Client: The target is a DNA-binding protein: MTASEDGIERRLAAVADGTADRDAVDRWAGELLRDDAREWDEVSVWALDLLHGIDLRPGPGEPYLHDAEQVRGWLAEYRHRRAQGGGETGQRGSGGGAGRSRRT

The starting nanobody, numbered sequentially, is: QVQLQESGGGLVQAGGSLRLSCAASGYPLSLLAMGWYRQAPGKEREFVAAINTAGNPIYADSVKGRFTISRDNAKNTVYLQMNSLKPEDTAVYYCAAFLQTRGEKSTYWGQGTQVTVSS

Backbone model:
């Protein structure tokens, strides 16, 4: 498990249990996605896209748009995809970064 | 690139109902969190309702129990069912889409549809 794959899981878990600073998680995910030197597999890109915007509220004083139940579902799906032997058969790197998780 | 077009506004008597539609194009609705906002003349735009990609809604207190947001991903359309309308619901209603992908965060807005509640 790469440091980035571990970082994604930890942040999904922390958001789901309400301990995360969602603004910090959003910034972290956005920076990773915008880093053209990084290579990401499809599972990582999918999860980073979910975390980038995790701080969204639809209006002042309103709850977060992505509630804890939704994030728990995302965490379970992330763990499921990783347990399937690293997810996708396509060996997809993306243009978004150098970090990656490989499967075959 | 996401384009939103509202429809279904009009003039209705207090106590009546209206259903607003927001047709999305240029991006699959299933990947968008969506919202409805409204703005009366001389006032700030205010939140009405939102729905995340899992279909879980949030409502402003002023519309809870009267308004229902829903999505039909196959038709790329979001709806706002408005029941028990009051004169204070008179406003231009805007559809919004929230897109986060590949390190970009964008909000897209429709042109708005007028709702006027008389009485």
């Amino acid at each position: 498990m790469t440091a980035s794959e571990d970082g994604i899981e930890r942040r999904l878990a922390a958001v789901a249990d309400g301990t995360a600073d969602r603004d910090a998680v959003d910034r972290w995910a956005g920076e990773l996605l915008r880093d053209d030197a990084r290579e990401w597999d499809e599972v990582s890109v999918w999860a980073l896209d979910l975390l980038h915007g995790i701080d969204l509220r639809p209006g002042p004083g309103e709850p977060y748009l992505h509630d804890a139940e939704q994030v728990r579902g995302w965490l379970a799906e992330y763990r499921h995809r990783r347990a399937q032997g690293g997810g996708e058969t396509g060996q997809r790197g993306s243009g978004g970064g150098a970090g990656r998780s490989r499967r075959t | 690139q996401v384009q939103l077009q509202e429809s279904g506004g009009g003039l209705v008597q207090a106590g009546g109902s209206l259903r607003l539609s927001c047709a999305a194009s240029g991006y699959p609705l299933s990947l968008l969190a969506m919202g409805w906002y409204r703005q009366a003349p001389g006032k700030e735009r205010e939140f009405v309702a939102a729905i995340n990609t899992a279909g879980n809604p949030i409502y402003a207190d002023s519309v809870k129990g009267r308004f229902t947001i829903s999505r039909d991903n196959a038709k790329n359309t979001v709806y706002l069912q408005m029941n028990s309308l009051k004169p204070e619901d008179t406003a231009v209603y805007y559809c919004a889409a929230f897109l986060q992908t590949r390190g970009e965060k964008s909000t897209y807005w429709g042109q708005g549809t007028q709702v006027t509640v008389s009485s």

Consultant: All structures and outcomes here are computed predictions, untested by experiment.

Client: Does the variant with alanine in place of Thr53 and aspartate in place of Asn56 bind less or more avidly than the starting design?

Consultant: Far less avidly, by prediction, so the start remains our reference. These CDR2 residues hydrogen-bond to target Gln70 and Asp67 respectively, and the variant has no reliable placement. Aspartate may repel Asp67, though losing the threonine could also matter.

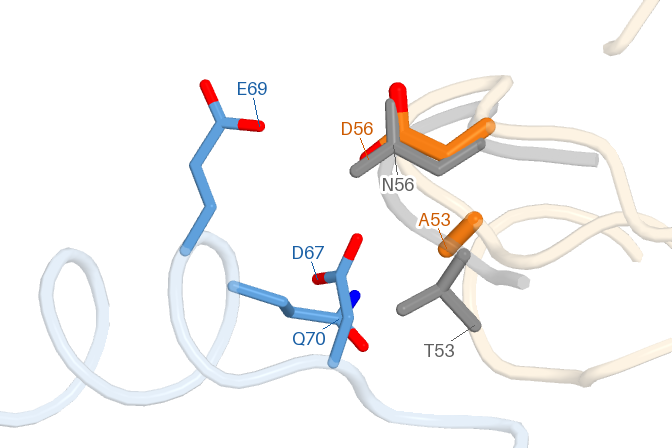
Alanine in place of Thr53 and aspartate in place of Asn56, overlaid on the reference pose, with old side chains gray, new ones orange and target Asp67, Glu69 and Gln70 blue. Here and below, any dashes link polar atoms that lie close in one sampled model; only those that persist from model to model count as bonds in the text.

Client: Does the variant with serine in place of Asn56 and methionine in place of Tyr59 outperform the reference?

Consultant: Yes, it is predicted to, and it becomes the reference. The smaller serine keeps the hydrogen bond to target Asp67, while either residue at 59 only grazes target Glu62. These contacts don't explain the gain.

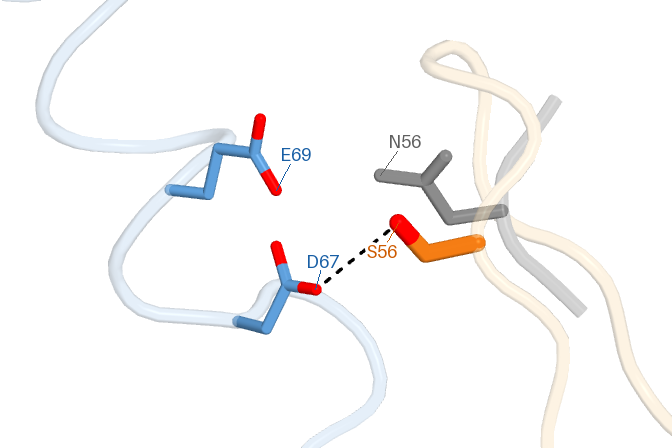
Serine in place of Asn56, with target Asp67 and Glu69.

Client: Do threonine in place of Asn52 and tyrosine in place of Ser56 weaken or strengthen binding?

Consultant: They greatly weaken predicted binding. Binder Asn52 packs against target Leu65 and Gln70, hydrogen-bonding to Gln70 and the Leu65 backbone. The variant finds no convincing fit; threonine may not reach those partners, or tyrosine may crowd target Asp67.

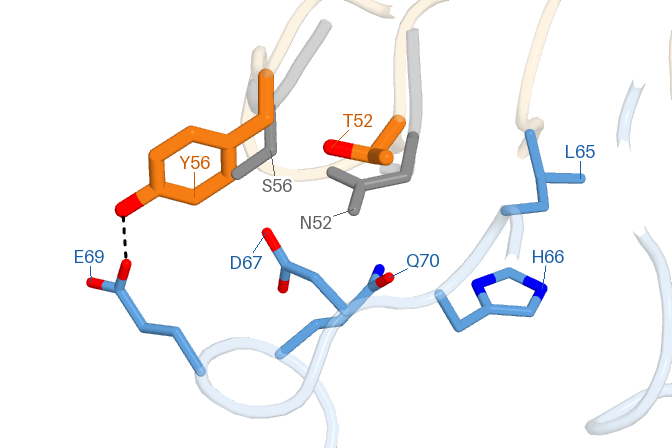
Threonine in place of Asn52 and tyrosine in place of Ser56, with target Leu65, Asp67 and Gln70.

Client: In CDR3, do methionine in place of Phe98 and tryptophan in place of Gly103 make binding less or more avid?

Consultant: Far less avid, as modelled. Phenylalanine rests on target Leu56, whereas methionine hardly meets the target. Glycine's backbone hydrogen-bonds to target Arg34 and His52, whereas tryptophan holds no stable contact. Either loss could be responsible.

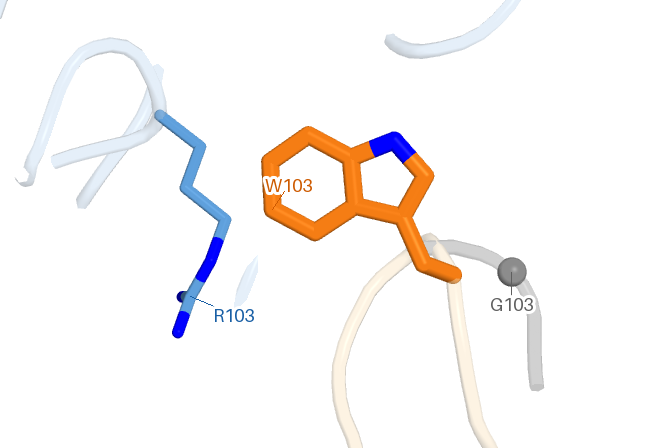
Tryptophan in place of Gly103, with target Arg103 and the reference overlaid on the new pose.

Client: Is it correct that tryptophan in place of Ile51, with aspartate in place of Gly103, outperforms the reference?

Consultant: No, it is predicted to underperform badly, with no dependable pose. Binder Ile51 only brushes target Leu65, so tryptophan may disturb CDR2 itself, while aspartate may disrupt glycine's backbone bonds.

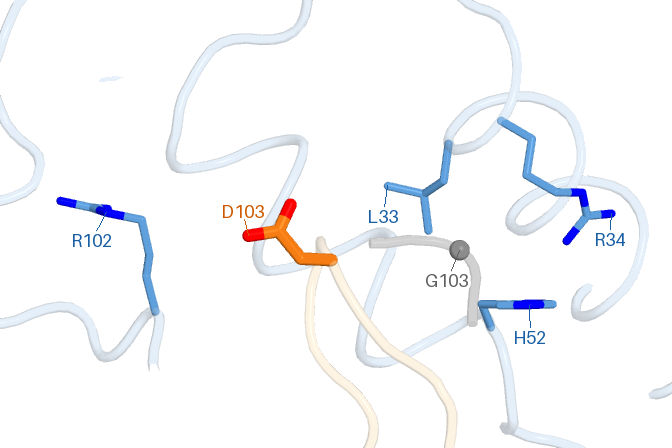
Aspartate in place of Gly103, overlaid on the reference pose, with target Leu33, Arg34 and His52.

Client: Does methionine in place of Ile58 weaken or strengthen binding?

Consultant: It weakens computed binding. This CDR2 position still packs against target Pro58 and Pro63 but loses Leu65. Branched isoleucine probably fills that nonpolar patch better.

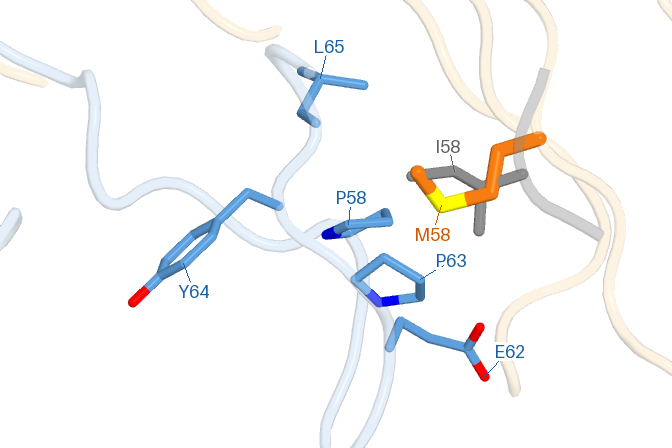
Methionine in place of Ile58, with target Pro58, Pro63 and Leu65.

Client: With aspartate in place of Gln100, does the nanobody bind less or more avidly?

Consultant: Less avidly, by prediction. This CDR3 position stays against target His52 and trades packing on Gly53 for a hydrogen bond to its backbone. That bond may not repay the cost of bringing negative charge to an acidic surface.

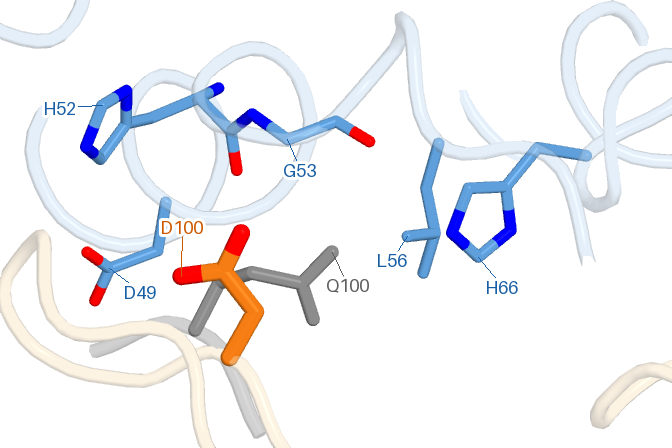
Aspartate in place of Gln100, with target Asp49, His52 and Gly53.

Client: Does asparagine in place of Gly103 outperform the reference?

Consultant: No, it is expected to underperform. The backbone bonds to target Arg34 and His52 disappear, although binder Gln100 gains one to the target's Gly53 backbone. As with tryptophan and aspartate here, a side chain may obstruct the loop's close approach.

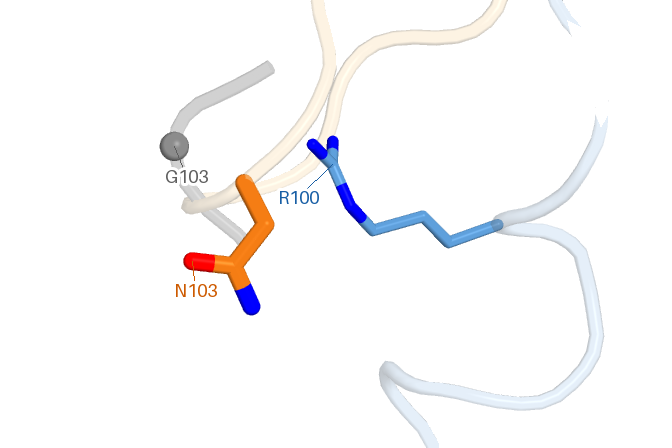
Asparagine in place of Gly103, with target Arg100 and the reference overlaid on the new pose.

Client: Does methionine in place of Asn52 weaken or strengthen binding?

Consultant: It sharply weakens predicted binding, leaving the placement uncertain. Methionine cannot reproduce the amide's hydrogen bonds to target Leu65 and Gln70, which suggests that they anchor CDR2.

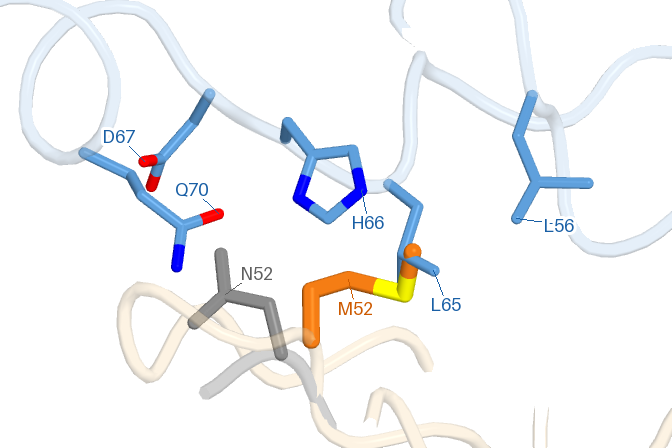
Methionine in place of Asn52, overlaid on the reference pose, with target Leu65, Asp67 and Gln70.

Client: Is binding less or more avid with serine in place of Asn52 and tyrosine in place of Phe98?

Consultant: Far less avid, as computed. Serine only skims target Leu65, His66 and Gln70, and tyrosine scarcely reaches Leu56. Binder Tyr37 also loses its packing on target Pro58, and binder Ser56 its bond to Asp67. Serine may be too short, but tyrosine could share the blame.

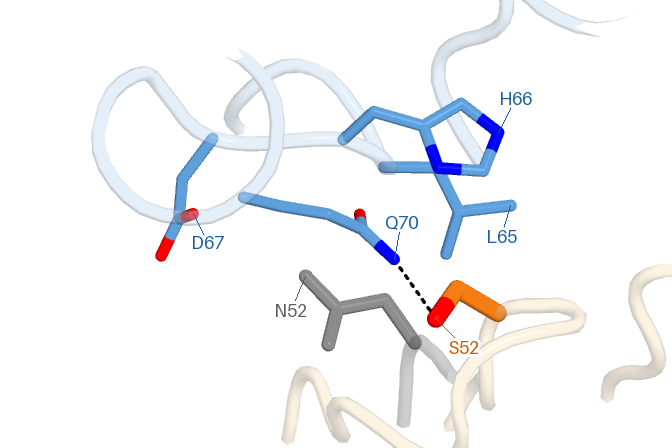
Serine in place of Asn52, with target Leu65, His66 and Gln70.

Client: Does the variant with aspartate in place of Ala54 and valine in place of Thr101 outperform the reference?

Consultant: No, its predicted performance is far poorer. Aspartate replaces packing on target Gln70 with a hydrogen bond, but binder Ala33, Thr53 and Ser56 lose their holds on target Leu65, Gln70 and Asp67 respectively. Position 101 stays marginal, so the added charge may be unsettling CDR2.

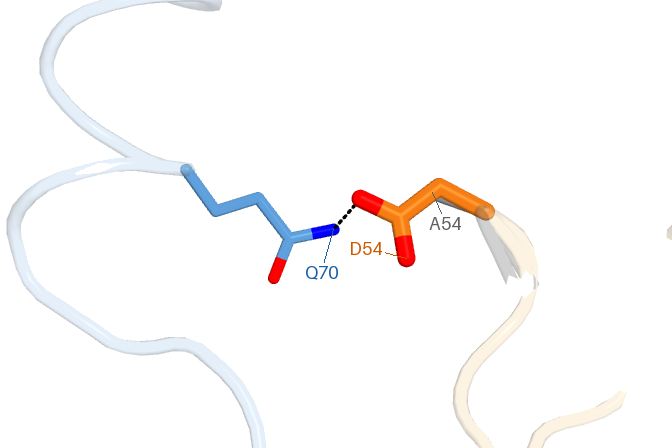
Aspartate in place of Ala54, with target Gln70 and the reference overlaid on the new pose.

Client: Do arginine in place of Thr101 and histidine in place of Arg102 weaken or strengthen binding?

Consultant: They strengthen modelled binding, and both are carried forward. Position 101 still grazes target Asp49, and the backbone at 102 still bonds to it. Binder Gln100, however, gains hydrogen bonds to target His66 and the Asp49 and Leu50 backbones, while binder Gly103 loses target Arg34. The pair may seat CDR3 better.

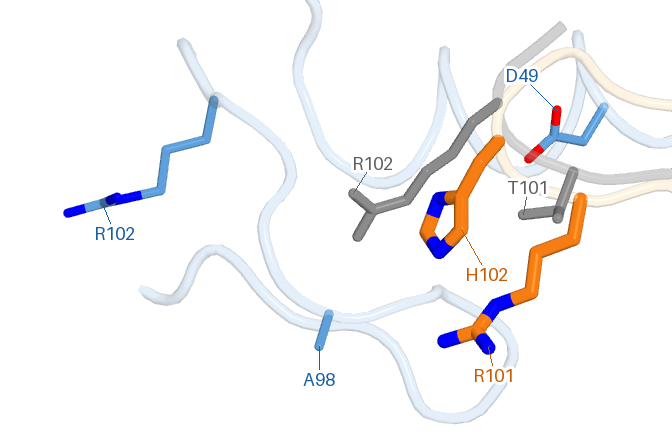
Arginine in place of Thr101 and histidine in place of Arg102, with target Asp49, Ala98 and Arg102.

Client: Does tyrosine in place of Arg101 make binding less or more avid?

Consultant: About equally avid, by prediction, so arginine stays. Both residues merely brush target Asp49, suggesting that positive charge matters little here.

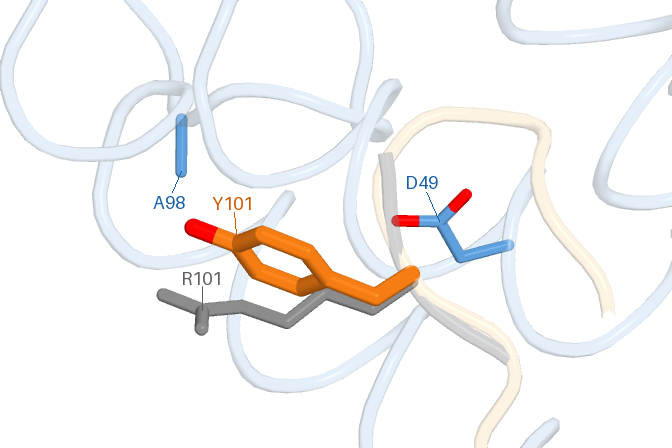
Tyrosine in place of Arg101, with target Asp49 and Ala98.

Client: Is it correct that methionine in place of Thr53 outperforms the reference?

Consultant: Yes, as modelled, and this becomes the reference. Threonine offers a hydrogen bond to target Gln70; methionine bonds to it through the backbone and also lies against His66 and Gln70. Binder Ala54 gains a backbone bond to Gln70, and binder Gln100 packs against His66. The longer side chain probably closes up this patch.

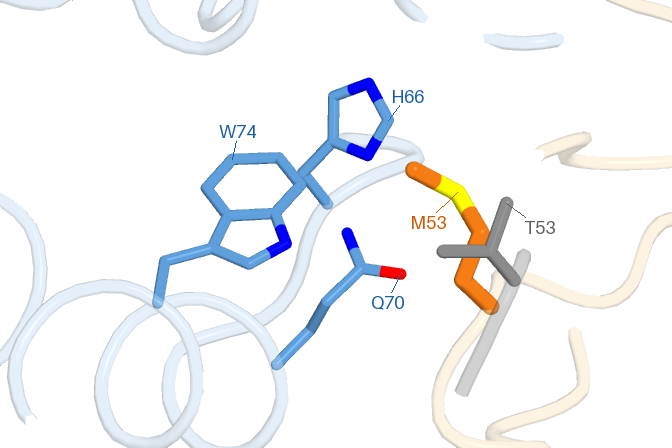
Methionine in place of Thr53, with target His66, Gln70 and Trp74.

Client: Do tyrosine in place of Ala54 and tryptophan in place of Ile58 weaken or strengthen binding?

Consultant: They weaken predicted binding severely, and no credible pose emerges. In the reference, alanine sits against target Gln70, and isoleucine against Pro58, Glu62 and Pro63. Either aromatic ring may be too bulky.

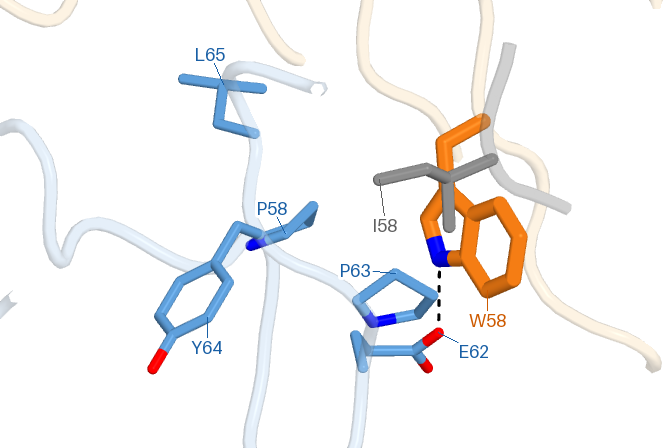
Tryptophan in place of Ile58, with target Pro58, Glu62 and Pro63.

Client: With aspartate in place of Phe98, is binding less or more avid?

Consultant: Far less avid, as computed, with no trustworthy placement. Phenylalanine now rests on target Leu65, and a short, charged side chain presumably makes a poor partner for leucine.

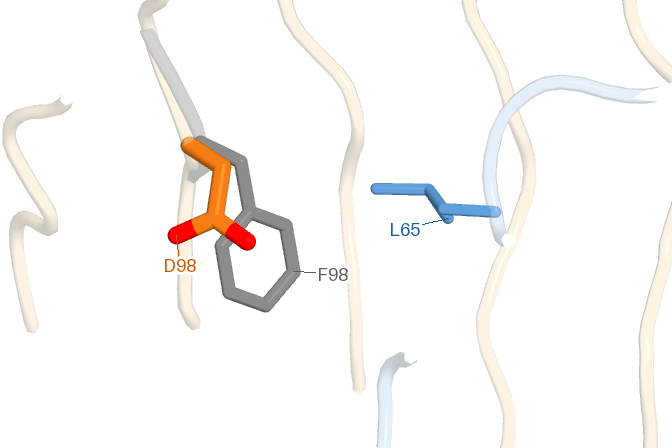
Aspartate in place of Phe98, overlaid on the reference pose, with target Leu65.

Client: Does the variant with tyrosine in place of Met59 and serine in place of Gln100 outperform the reference?

Consultant: No, predicted performance is on par, and the reference stands. Position 59 remains peripheral. Serine keeps the bonds to the target's Asp49 and His52 backbones but gives up Leu50, Gly53, Leu56 and His66. Repacking may compensate, as target Leu65 passes from binder Ala33 and Phe98 to Ala50 and Ile58.

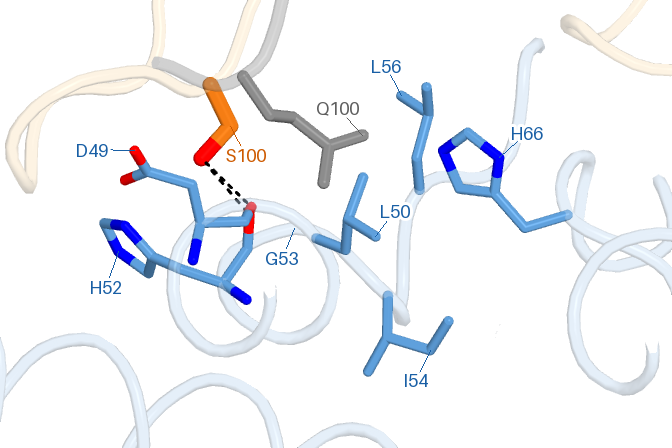
Serine in place of Gln100, with target Asp49, His52 and His66.

Client: Do threonine in place of Met53 and glycine in place of Ile58 weaken or strengthen binding?

Consultant: They greatly weaken expected binding. Threonine bonds to target Gln70 but forfeits methionine's packing, and glycine loses hold of target Pro58, Glu62 and Pro63. Threonine is already the poorer choice at 53, and emptying 58 probably adds to the cost.

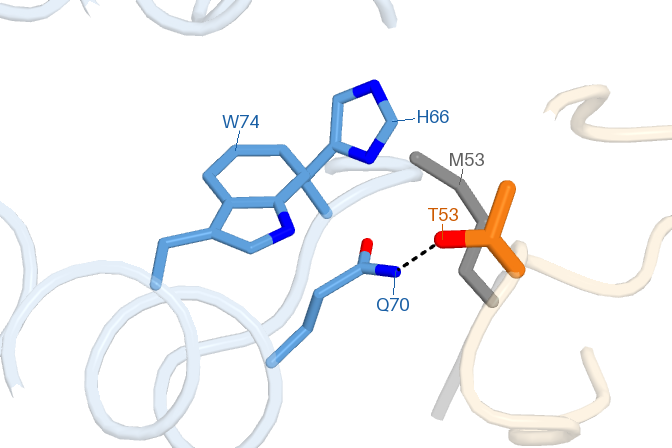
Threonine in place of Met53, with target His66, Gln70 and Trp74.

Client: Does serine in place of Gln100, alone, make binding less or more avid?

Consultant: About equally avid, by prediction, so glutamine stays. Serine again bonds to the target's Asp49 and His52 backbones, adding a bond to the His52 side chain, with the same repacking around Leu65. Since the outcome is alike with either residue at 59, binder Ser56 probably accounts for the earlier gain made alongside Met59.

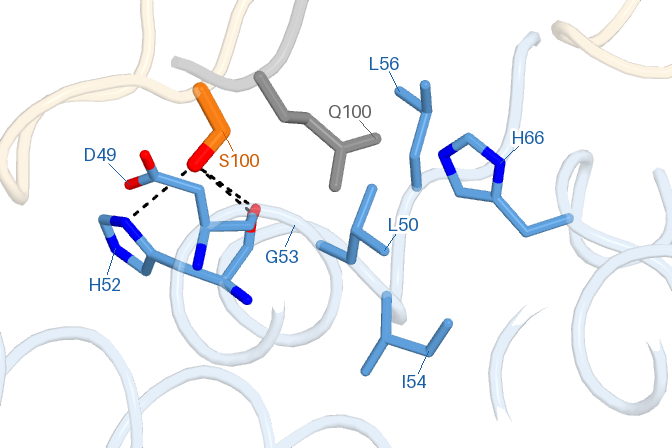
Serine in place of Gln100, with target Asp49, Leu50 and His52.

Client: Which design ranks best overall?

Consultant: The one carrying Met53, Ser56, Met59, Arg101 and His102, predicted to bind far better than the start, with a confidently modelled interface: QVQLQESGGGLVQAGGSLRLSCAASGYPLSLLAMGWYRQAPGKEREFVAAINMAGSPIMADSVKGRFTISRDNAKNTVYLQMNSLKPEDTAVYYCAAFLQRHGEKSTYWGQGTQVTVSS

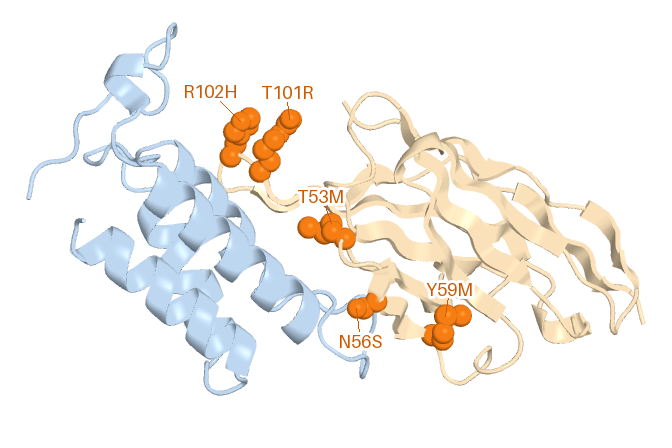
The final complex, with the target pale blue, the binder pale orange and side chains that differ from the start as orange spheres.

Client: What does this target want from a binder?

Consultant: In CDR2, the predictions favor asparagine at 52, hydrogen-bonding to target Asp67 and the Leu65 backbone, and methionine at 53 against His66 and Gln70. Small residues suit 54 and 56, and branched isoleucine suits 58, joining binder Tyr37, Phe47 and Ala50 around target Pro58.

In CDR3, they favor phenylalanine at 98 against target Leu65, a neutral hydrogen-bonding residue such as glutamine or serine at 100, and glycine at 103. Histidine at 102 works with arginine or tyrosine at 101. Binder Lys105, never varied, forms salt bridges with target Asp26 and Asp55.

They disfavor replacing binder Asn52 or Gly103, and placing aspartate at 98 or 100. Aspartate or large rings at 54 and 56, and tryptophan or glycine at 58, also look best avoided, though that evidence comes only from paired substitutions.